The target is a lectin from Mycena: MSYPYTITIRVFQSKPGSGVFFRVVEQMTRYANTNEWNVVPGGLAFKSGYSGTSGSLRFVDKGGEQFVVSVGVHNYKRWCDIVTDLSTAQTAATVNAEYNTNASHISQREKQLTRCTVSSNKGRTIQVNYSVAEGNNLVADVIIG

The starting design is a 75-residue minibinder: MPFTLNITAETPSGRRFRFRFAARETPDGDYDLKQRGKPQPVDPDEPPELSAEELEALVEQLRESNPRGRFHLEF

Predicted starting complex, target first:
């Protein structure tokens, strides 16, 4: 029997004394159900259902810098991606939709990555790394440089 | 396609509230966003009451931050 997946994101900000702090302002889950992101120790988690579900979180700091982290399960393997340098029209919802409608984003989902690192045009490095990349209880660490 | 969307907005005084939506994509690429329950403070120890002025400011932020959203709000 195939059980639903749970994906937990833990968030680490590597320079806590820098005066820069990102907060999650948008939480999105995709598929035909009511599984929201829930607060857990050190982060957020959602019950993603069966393979084919995903979730996205949008992070913003006081200066208006933004990025989106997306995680999901595609063809029974986890995937992740990071989009930085958002335009004013981009949200977690619009970015998430592109993993099903835009060829370049679909290609990223299909890579089924266990880790992803992106540097923004401001030189900030964001990393997602699955510390638990197998099974139905997945854990991804988001490291904000 | 149905999805869930929660959006956090902030009053001018710095009070942060989370709005919860049941959502679906429209054929033209917009989103129908049906509010689920009243907005709740992000800090659970803060009182949930909002003045009319505070609520109006939060709603303006929702619309500005999600221009493709067709918000169906309840107060």
């Amino acid at each position: 029997m195939s059980y639903p997946y749970t994906i937990t994101i833990r968030v680490f900000q590597s320079k806590p004394g820098s005066g820069v702090f990102f907060r999650v302002v948008e939480q999105m889950t995709r598929y035909a159900n009511t599984n929201e992101w829930n607060v857990v120790p050190g982060g957020l988690a959602f019950k993603s259902g069966y393979s084919g579900t995903s979730g996205s979180l949008r992070f913003v700091d006081k200066g208006g810098e933004q990025f989106v982290v997306s995680v999901g399960v595609h063809n029974y393997k986890r995937w992740c991606d990071i989009v930085t340098d958002l335009s004013t029209a981009q949200t977690a919802a619009t970015v998430n939709a592109e993993y099903n409608t835009n060829a370049s984003h679909i290609s990223q989902r299909e890579k089924q990555l266990t880790r992803c690192t992106v540097s923004s045009n401001k030189g900030r490095t964001i990393q997602v790394n699955y510390s638990v990349a197998e099974g139905n209880n997945l854990v991804a660490d988001v490291i904000i440089g | 396609m149905p999805f869930t969307l929660n959006i956090t907005a902030e009053t001018p005084s710095g009070r942060r509230f989370r709005f919860r939506f049941a959502a679906r994509e429209t054929p033209d690429g917009d989103y129908d966003l049906k509010q689920r329950g009243k907005p709740q403070p992000v800090d659970p120890d803060e009182p949930p009451e909002l003045s009319a002025e505070e609520l109006e400011a939060l709603v303006e932020q929702l619309r500005e931050s999600n221009p493709r959203g067709r918000f169906h709000l309840e107060f």

The site centres on a target strand running from Arg23 to Arg30, flanked by loops and a helix carrying Ala93. The binder's first strand pairs with it through backbone hydrogen bonds, while two more binder strands contribute side chains. All structures and outcomes here are computed predictions, not measurements.

## Mutant 1

Binder proline 2, which rests against target Ala32, changes to aspartate, as does glutamate 49, which has no lasting target contact. True or false: predicted binding stays about the same?

Result: False; it improves, and this mutant becomes the running best. Asp2 makes a backbone hydrogen bond with target Tyr31, and binder Leu5 reaches target Ala93. Proline lacks a backbone NH, so removing it may extend the strand pairing, though neither replacement is tested alone.

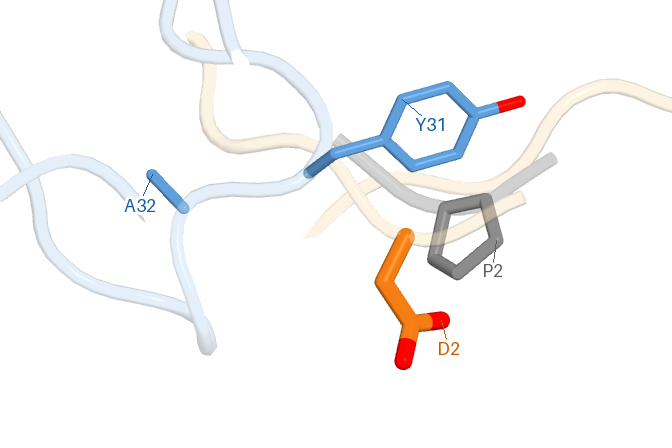
Proline 2 to aspartate near target Tyr31 and Ala32, with the old side chain gray, the new one orange and target residues blue. These views use one predicted model apiece and draw its polar contacts as dashes; the description keeps to bonds found in a majority of the models.

## Mutant 2

Binder methionine 1, which grazes target Tyr31, changes to serine, and binder tyrosine 31, which lies against target Ala93, to glutamine. Would this mutant beat the running best?

Result: Probably not; it is predicted to fall far short, with no reliable placement on the target. Losing the ring against the helix is a plausible cause, but Ser1 may contribute.

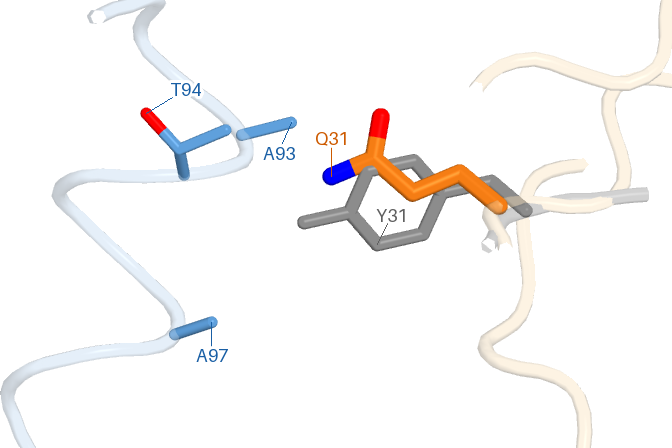
Tyrosine 31 to glutamine, overlaid on the earlier pose near target Ala93, Thr94 and Ala97.

## Mutant 3

Binder phenylalanine 3, packed against target Met28 and Arg30, changes to tyrosine. Asparagine 6, hydrogen-bonded to target Glu36 and the Gln27 backbone, changes to histidine. Is predicted binding worse?

Result: Yes, far worse. Tyr3 keeps its packing and His6 even adds contacts with Gln27 and Glu36, so the contacts do not explain the loss.

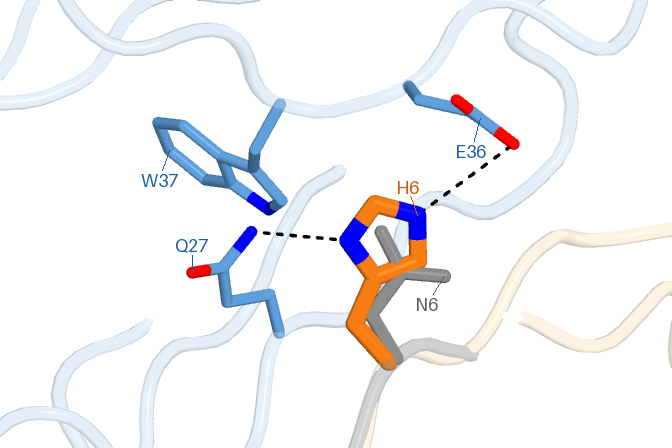
Asparagine 6 to histidine near target Gln27, Glu36 and Trp37.

## Mutant 4

Binder tyrosine 31, lying against target Ala93, changes to aspartate. How does this stack up against the running best?

Result: Far behind in predicted binding, with no dependable pose. A short, charged side chain probably cannot cover alanine's methyl group as a ring does.

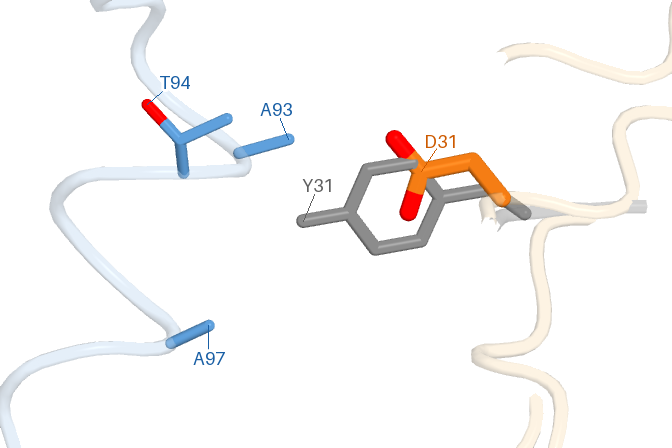
Tyrosine 31 to aspartate, overlaid on the earlier pose near target Ala93, Thr94 and Ala97.

## Mutant 5

Binder asparagine 6, partner of target Gln27 and Glu36, changes to tyrosine. Should this replacement go forward?

Result: No; it sharply undermines predicted binding. Tyr6 keeps the backbone bond and leans on Gln27, but loses the Glu36 hydrogen bond. Binder Thr4 loses a hydrogen bond to target Thr29 and its packing against Thr34, while binder Phe3 trades target Arg30 for Ala93. The bulky ring seems to unsettle the strand.

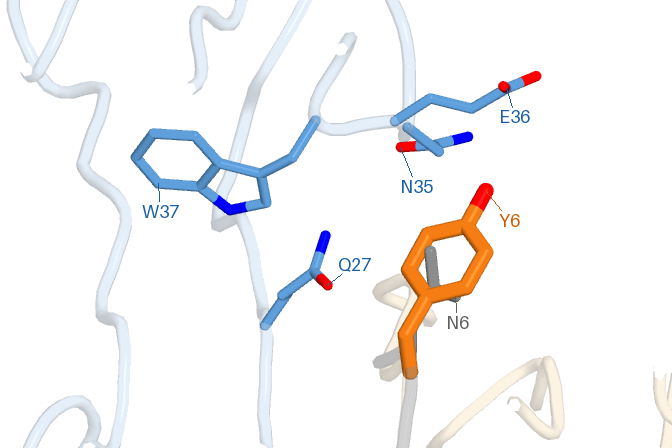
Asparagine 6 to tyrosine near target Gln27, Asn35 and Glu36.

## Mutant 6

Binder phenylalanine 3, against target Met28 and Arg30, changes to tyrosine, and arginine 16, against the like-charged target Arg23, to glutamine. Does predicted binding match, exceed or fall short of the running best?

Result: It falls short. Tyr3 adds a hydrogen bond to Arg30 and touches target Tyr31, Gln16 stays against Arg23, and binder Glu10 gains a salt bridge with Arg23. These apparently favorable contacts leave the decline unexplained.

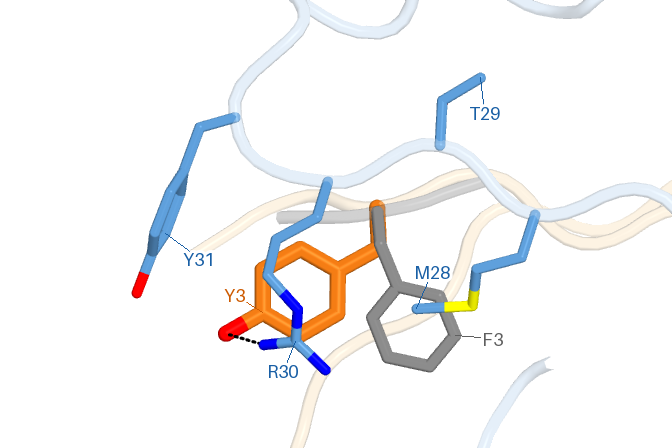
Phenylalanine 3 to tyrosine near target Met28, Arg30 and Tyr31.

## Mutant 7

Binder arginine 20 changes to lysine and glutamate 25 to glutamine. The originals form salt bridges with target Glu36 and Arg30, respectively. True or false: predicted binding is about equal to the running best's?

Result: False; it is far worse, and the pose is uncertain. Glutamine lacks the charge for one bridge and lysine may reach the other poorly; either could be responsible.

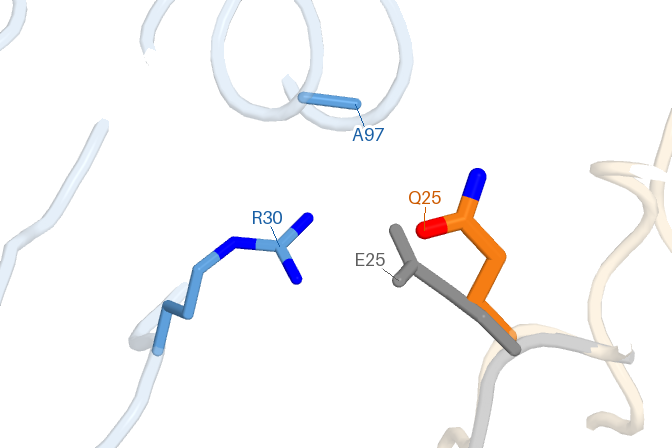
Glutamate 25 to glutamine, overlaid on the earlier pose near target Arg30 and Ala97.

## Mutant 8

Binder arginine 16, beside target Arg23, changes to leucine, and glutamate 25, paired with target Arg30, to isoleucine. If built, would this outdo the running best?

Result: Probably not; modelled binding drops steeply and no convincing complex emerges. Losing the acid at 25 is again a suspect, though again it is not isolated.

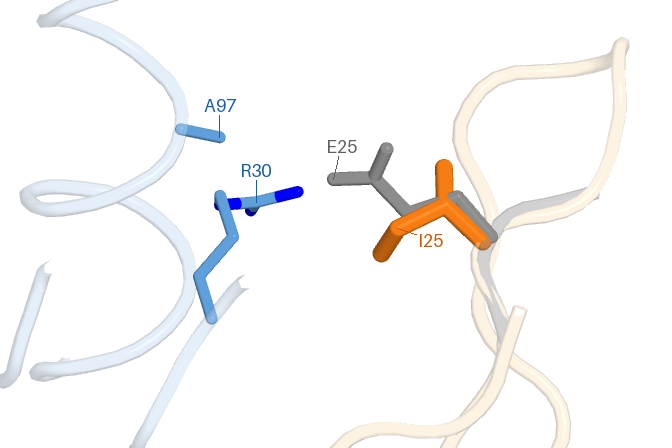
Glutamate 25 to isoleucine, overlaid on the earlier pose near target Arg30 and Ala97.

## Mutant 9

Binder aspartate 2, backbone-bonded to target Tyr31, changes to asparagine. Is this mutant predicted to bind worse?

Result: No, the two are comparable, and Asp2 stays. Asn2 only brushes Tyr31, suggesting that neither the charge nor that hydrogen bond is essential.

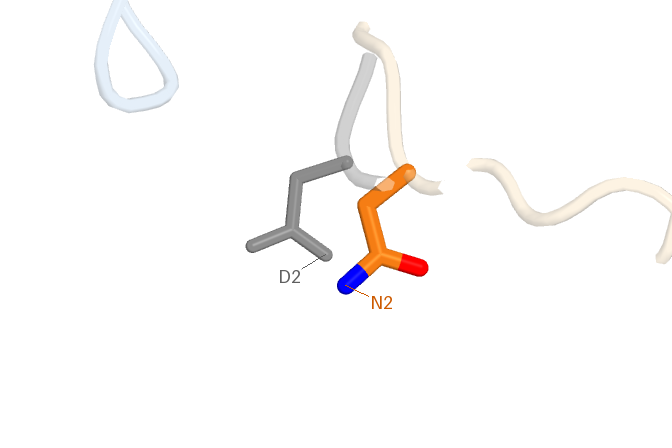
Aspartate 2 to asparagine, with no target residue near enough to draw.

## Mutant 10

Binder asparagine 66, a loop residue skimming target Glu26 and Thr91, changes to arginine. Where does it stand against the running best?

Result: Far behind in the prediction, without a trustworthy pose. Arginine might be expected to pair with Glu26, but perhaps it is too long for the space.

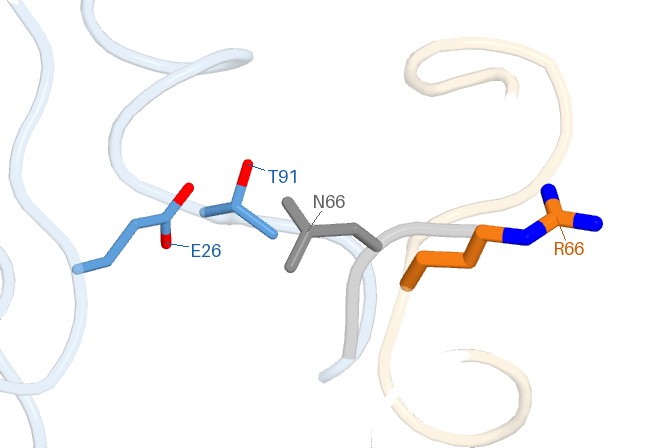
Asparagine 66 to arginine, overlaid on the earlier pose near target Glu26 and Thr91.

## Mutant 11

Binder arginine 18, in light contact with target Gln27, changes to methionine. Is this replacement worth keeping?

Result: Yes; predicted binding improves, and Met18 joins the running best. Its contact with Gln27 remains slight, so the contacts offer no explanation. Possibly it helps to keep a long side chain while shedding charge near binder Arg16 and Arg20.

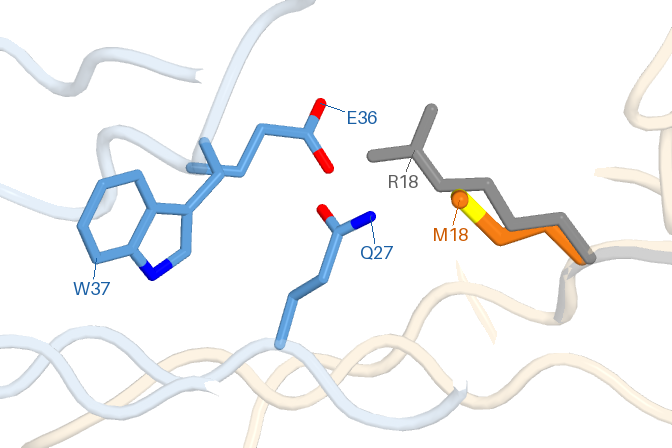
Arginine 18 to methionine near target Gln27, Glu36 and Trp37.

## Mutant 12

Binder phenylalanine 3, against target Met28 and Arg30, changes to glutamine, and asparagine 66, grazing target Glu26 and Thr91, to glutamate. Is predicted binding retained, raised or reduced?

Result: Greatly reduced, with no settled pose. Lost hydrophobic packing at Met28, repulsion from Glu26, or both could account for it.

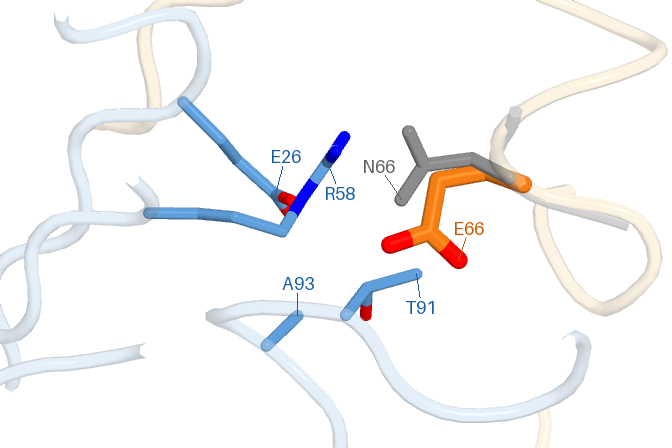
Asparagine 66 to glutamate, overlaid on the earlier pose near target Glu26, Arg58 and Thr91.

## Mutant 13

Binder methionine 18, which just reaches target Gln27, changes to serine. True or false: predicted binding hardly moves?

Result: False; it is far worse, and the binder cannot be placed reliably. Arginine and methionine share a long nonpolar stretch that serine lacks, which may support the binder's sheet.

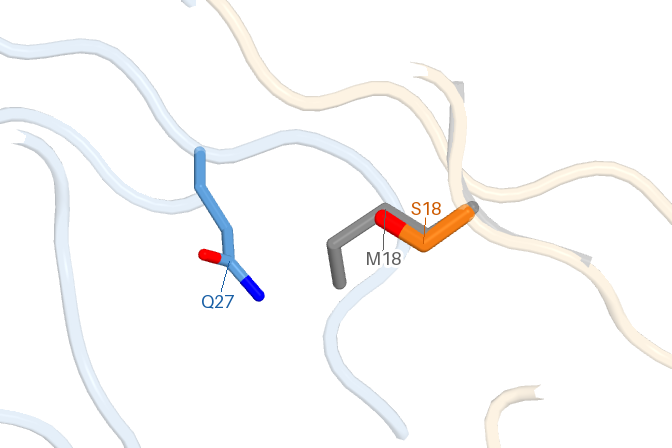
Methionine 18 to serine, overlaid on the earlier pose near target Gln27.

## Mutant 14

Binder leucine 5, nestled among target Glu26, Met28 and Ala93, changes to tryptophan. Would this beat the running best?

Result: Probably not; it is predicted to bind far worse. Trp5 adds a hydrogen bond to Glu26 and reaches target Thr91, and binder Tyr31 meets target Thr94. Despite these extra contacts, the large ring may strain the fit.

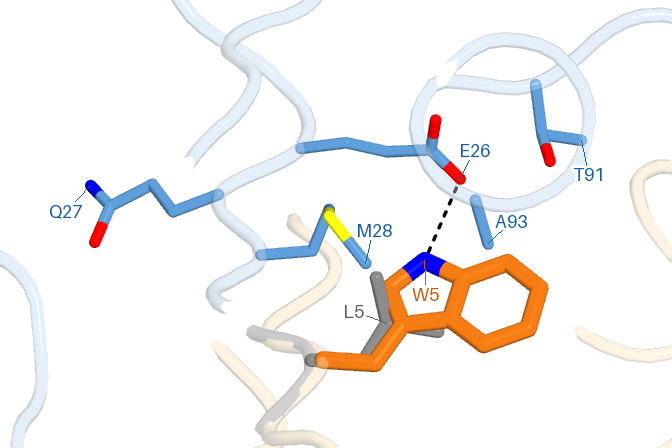
Leucine 5 to tryptophan near target Glu26, Met28, Thr91 and Ala93.

## Mutant 15

Binder leucine 5, in that same niche, changes to phenylalanine. Is predicted binding worse than the running best's?

Result: Yes, far worse, with no credible pose. Both aromatic replacements fare badly, suggesting a space suited to leucine's smaller, branched shape.

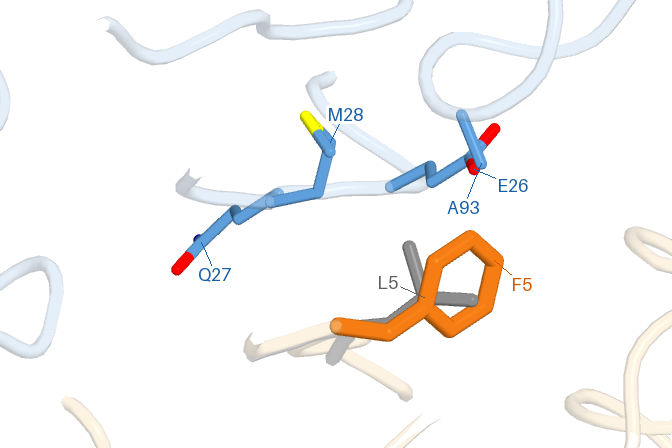
Leucine 5 to phenylalanine near target Glu26, Met28 and Ala93.

## Mutant 16

Binder threonine 4, which hydrogen-bonds to target Thr29 and rests on Thr34, changes to histidine. How does it compare with the running best?

Result: It trails in predicted binding. His4 keeps the backbone pairing and Thr34 contact and adds target Glu36, while binder Phe3 reaches target Ala93. The side-chain hydrogen bond to Thr29 disappears, which probably outweighs those gains.

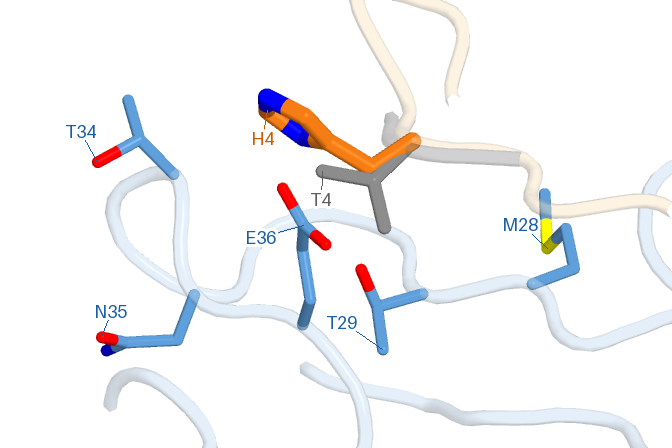
Threonine 4 to histidine near target Thr29, Thr34 and Glu36.

## Mutant 17

Binder glutamate 25, salt-bridged to target Arg30, changes to aspartate. Should this replacement go forward?

Result: Yes; it boosts predicted binding and enters the running best. The bridge persists, binder Phe3 reaches target Ala93, and binder Tyr31 hydrogen-bonds to target Thr91. The shorter acid may let the binder settle closer to the helix.

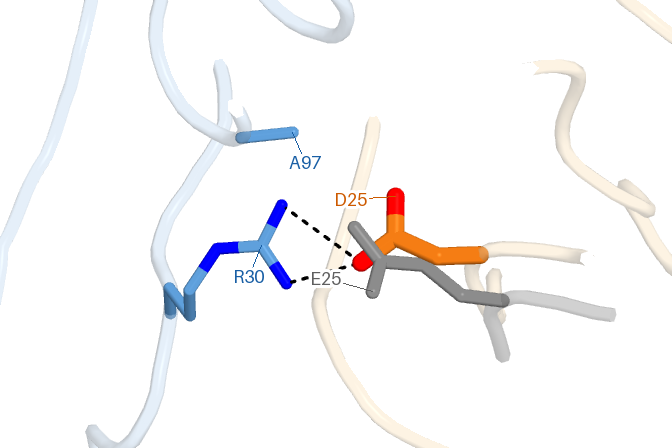
Glutamate 25 to aspartate near target Arg30 and Ala97.

## Mutant 18

Binder threonine 8, backbone-paired with target Val25 and packed against it, changes to leucine. Does predicted binding hold, rise or fall?

Result: It falls steeply. Both contacts survive, binder Thr4 reaches target Asn35, and binder Asn6 engages target Gln27 further, so the contacts give no reason. Threonine's stronger preference for strands may matter.

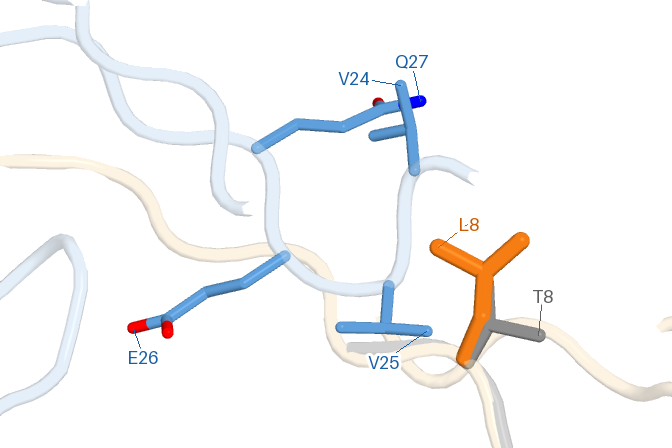
Threonine 8 to leucine near target Val24, Val25 and Gln27.

## Mutant 19

Binder arginine 16, against target Arg23, changes to tyrosine, and proline 67, skimming target Thr88 and Ala89, to aspartate. True or false: predicted binding stays level?

Result: False; it is far worse, with no clear pose. The ring may fit poorly or the loop may lose proline's stiffness; the two cannot be separated here.

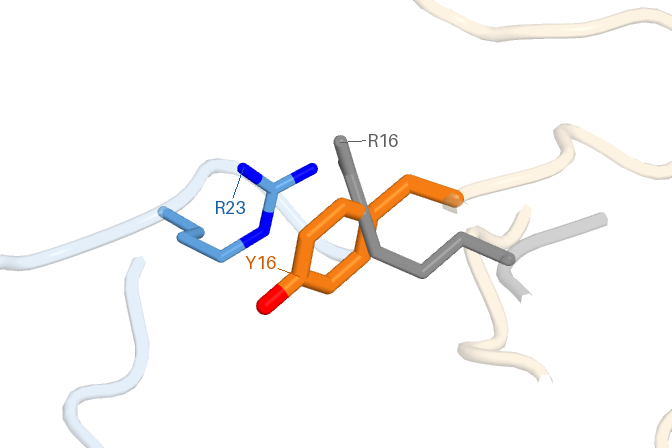
Arginine 16 to tyrosine near target Arg23.

## What the target wants

The overall best is mutant 17, which carries Asp2, Met18, Asp25 and Asp49 and is predicted to bind far better than the start: MDFTLNITAETPSGRRFMFRFAARDTPDGDYDLKQRGKPQPVDPDEPPDLSAEELEALVEQLRESNPRGRFHLEF

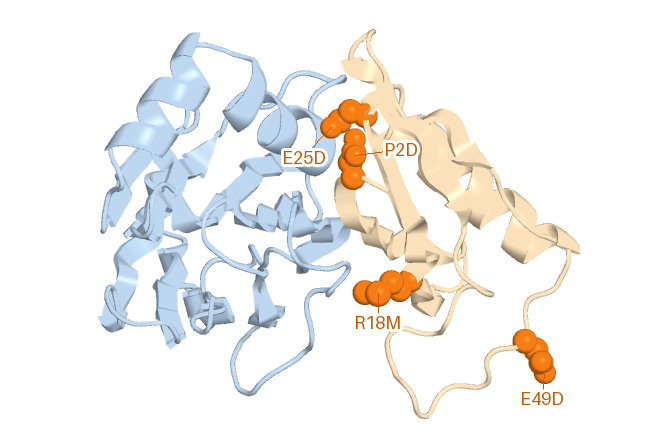
The final complex, with the target pale blue, the binder pale orange and side chains that differ from the start as orange spheres.

The predictions favor a binder strand whose positions 4, 6 and 8 pair with the backbone of target Thr29, Gln27 and Val25. Compact polar side chains suit these positions: threonine, asparagine and threonine. On the strand's other face, Phe3 and Leu5 cover target Met28 and Ala93, with binder Tyr31 also against Ala93.

Around this core, the modelled interface matches charges: a short acid at binder position 25 meets target Arg30, and binder Arg20 and Arg36 meet target Glu36. A long, uncharged side chain is preferred at binder position 18, and possibly something other than proline at 2.

The predictions disfavor bulk at binder positions 4, 6 and 8, aromatic rings at 5, serine at 18, aspartate at 31 and arginine at 66. Here, fit appears to count for more than added contacts.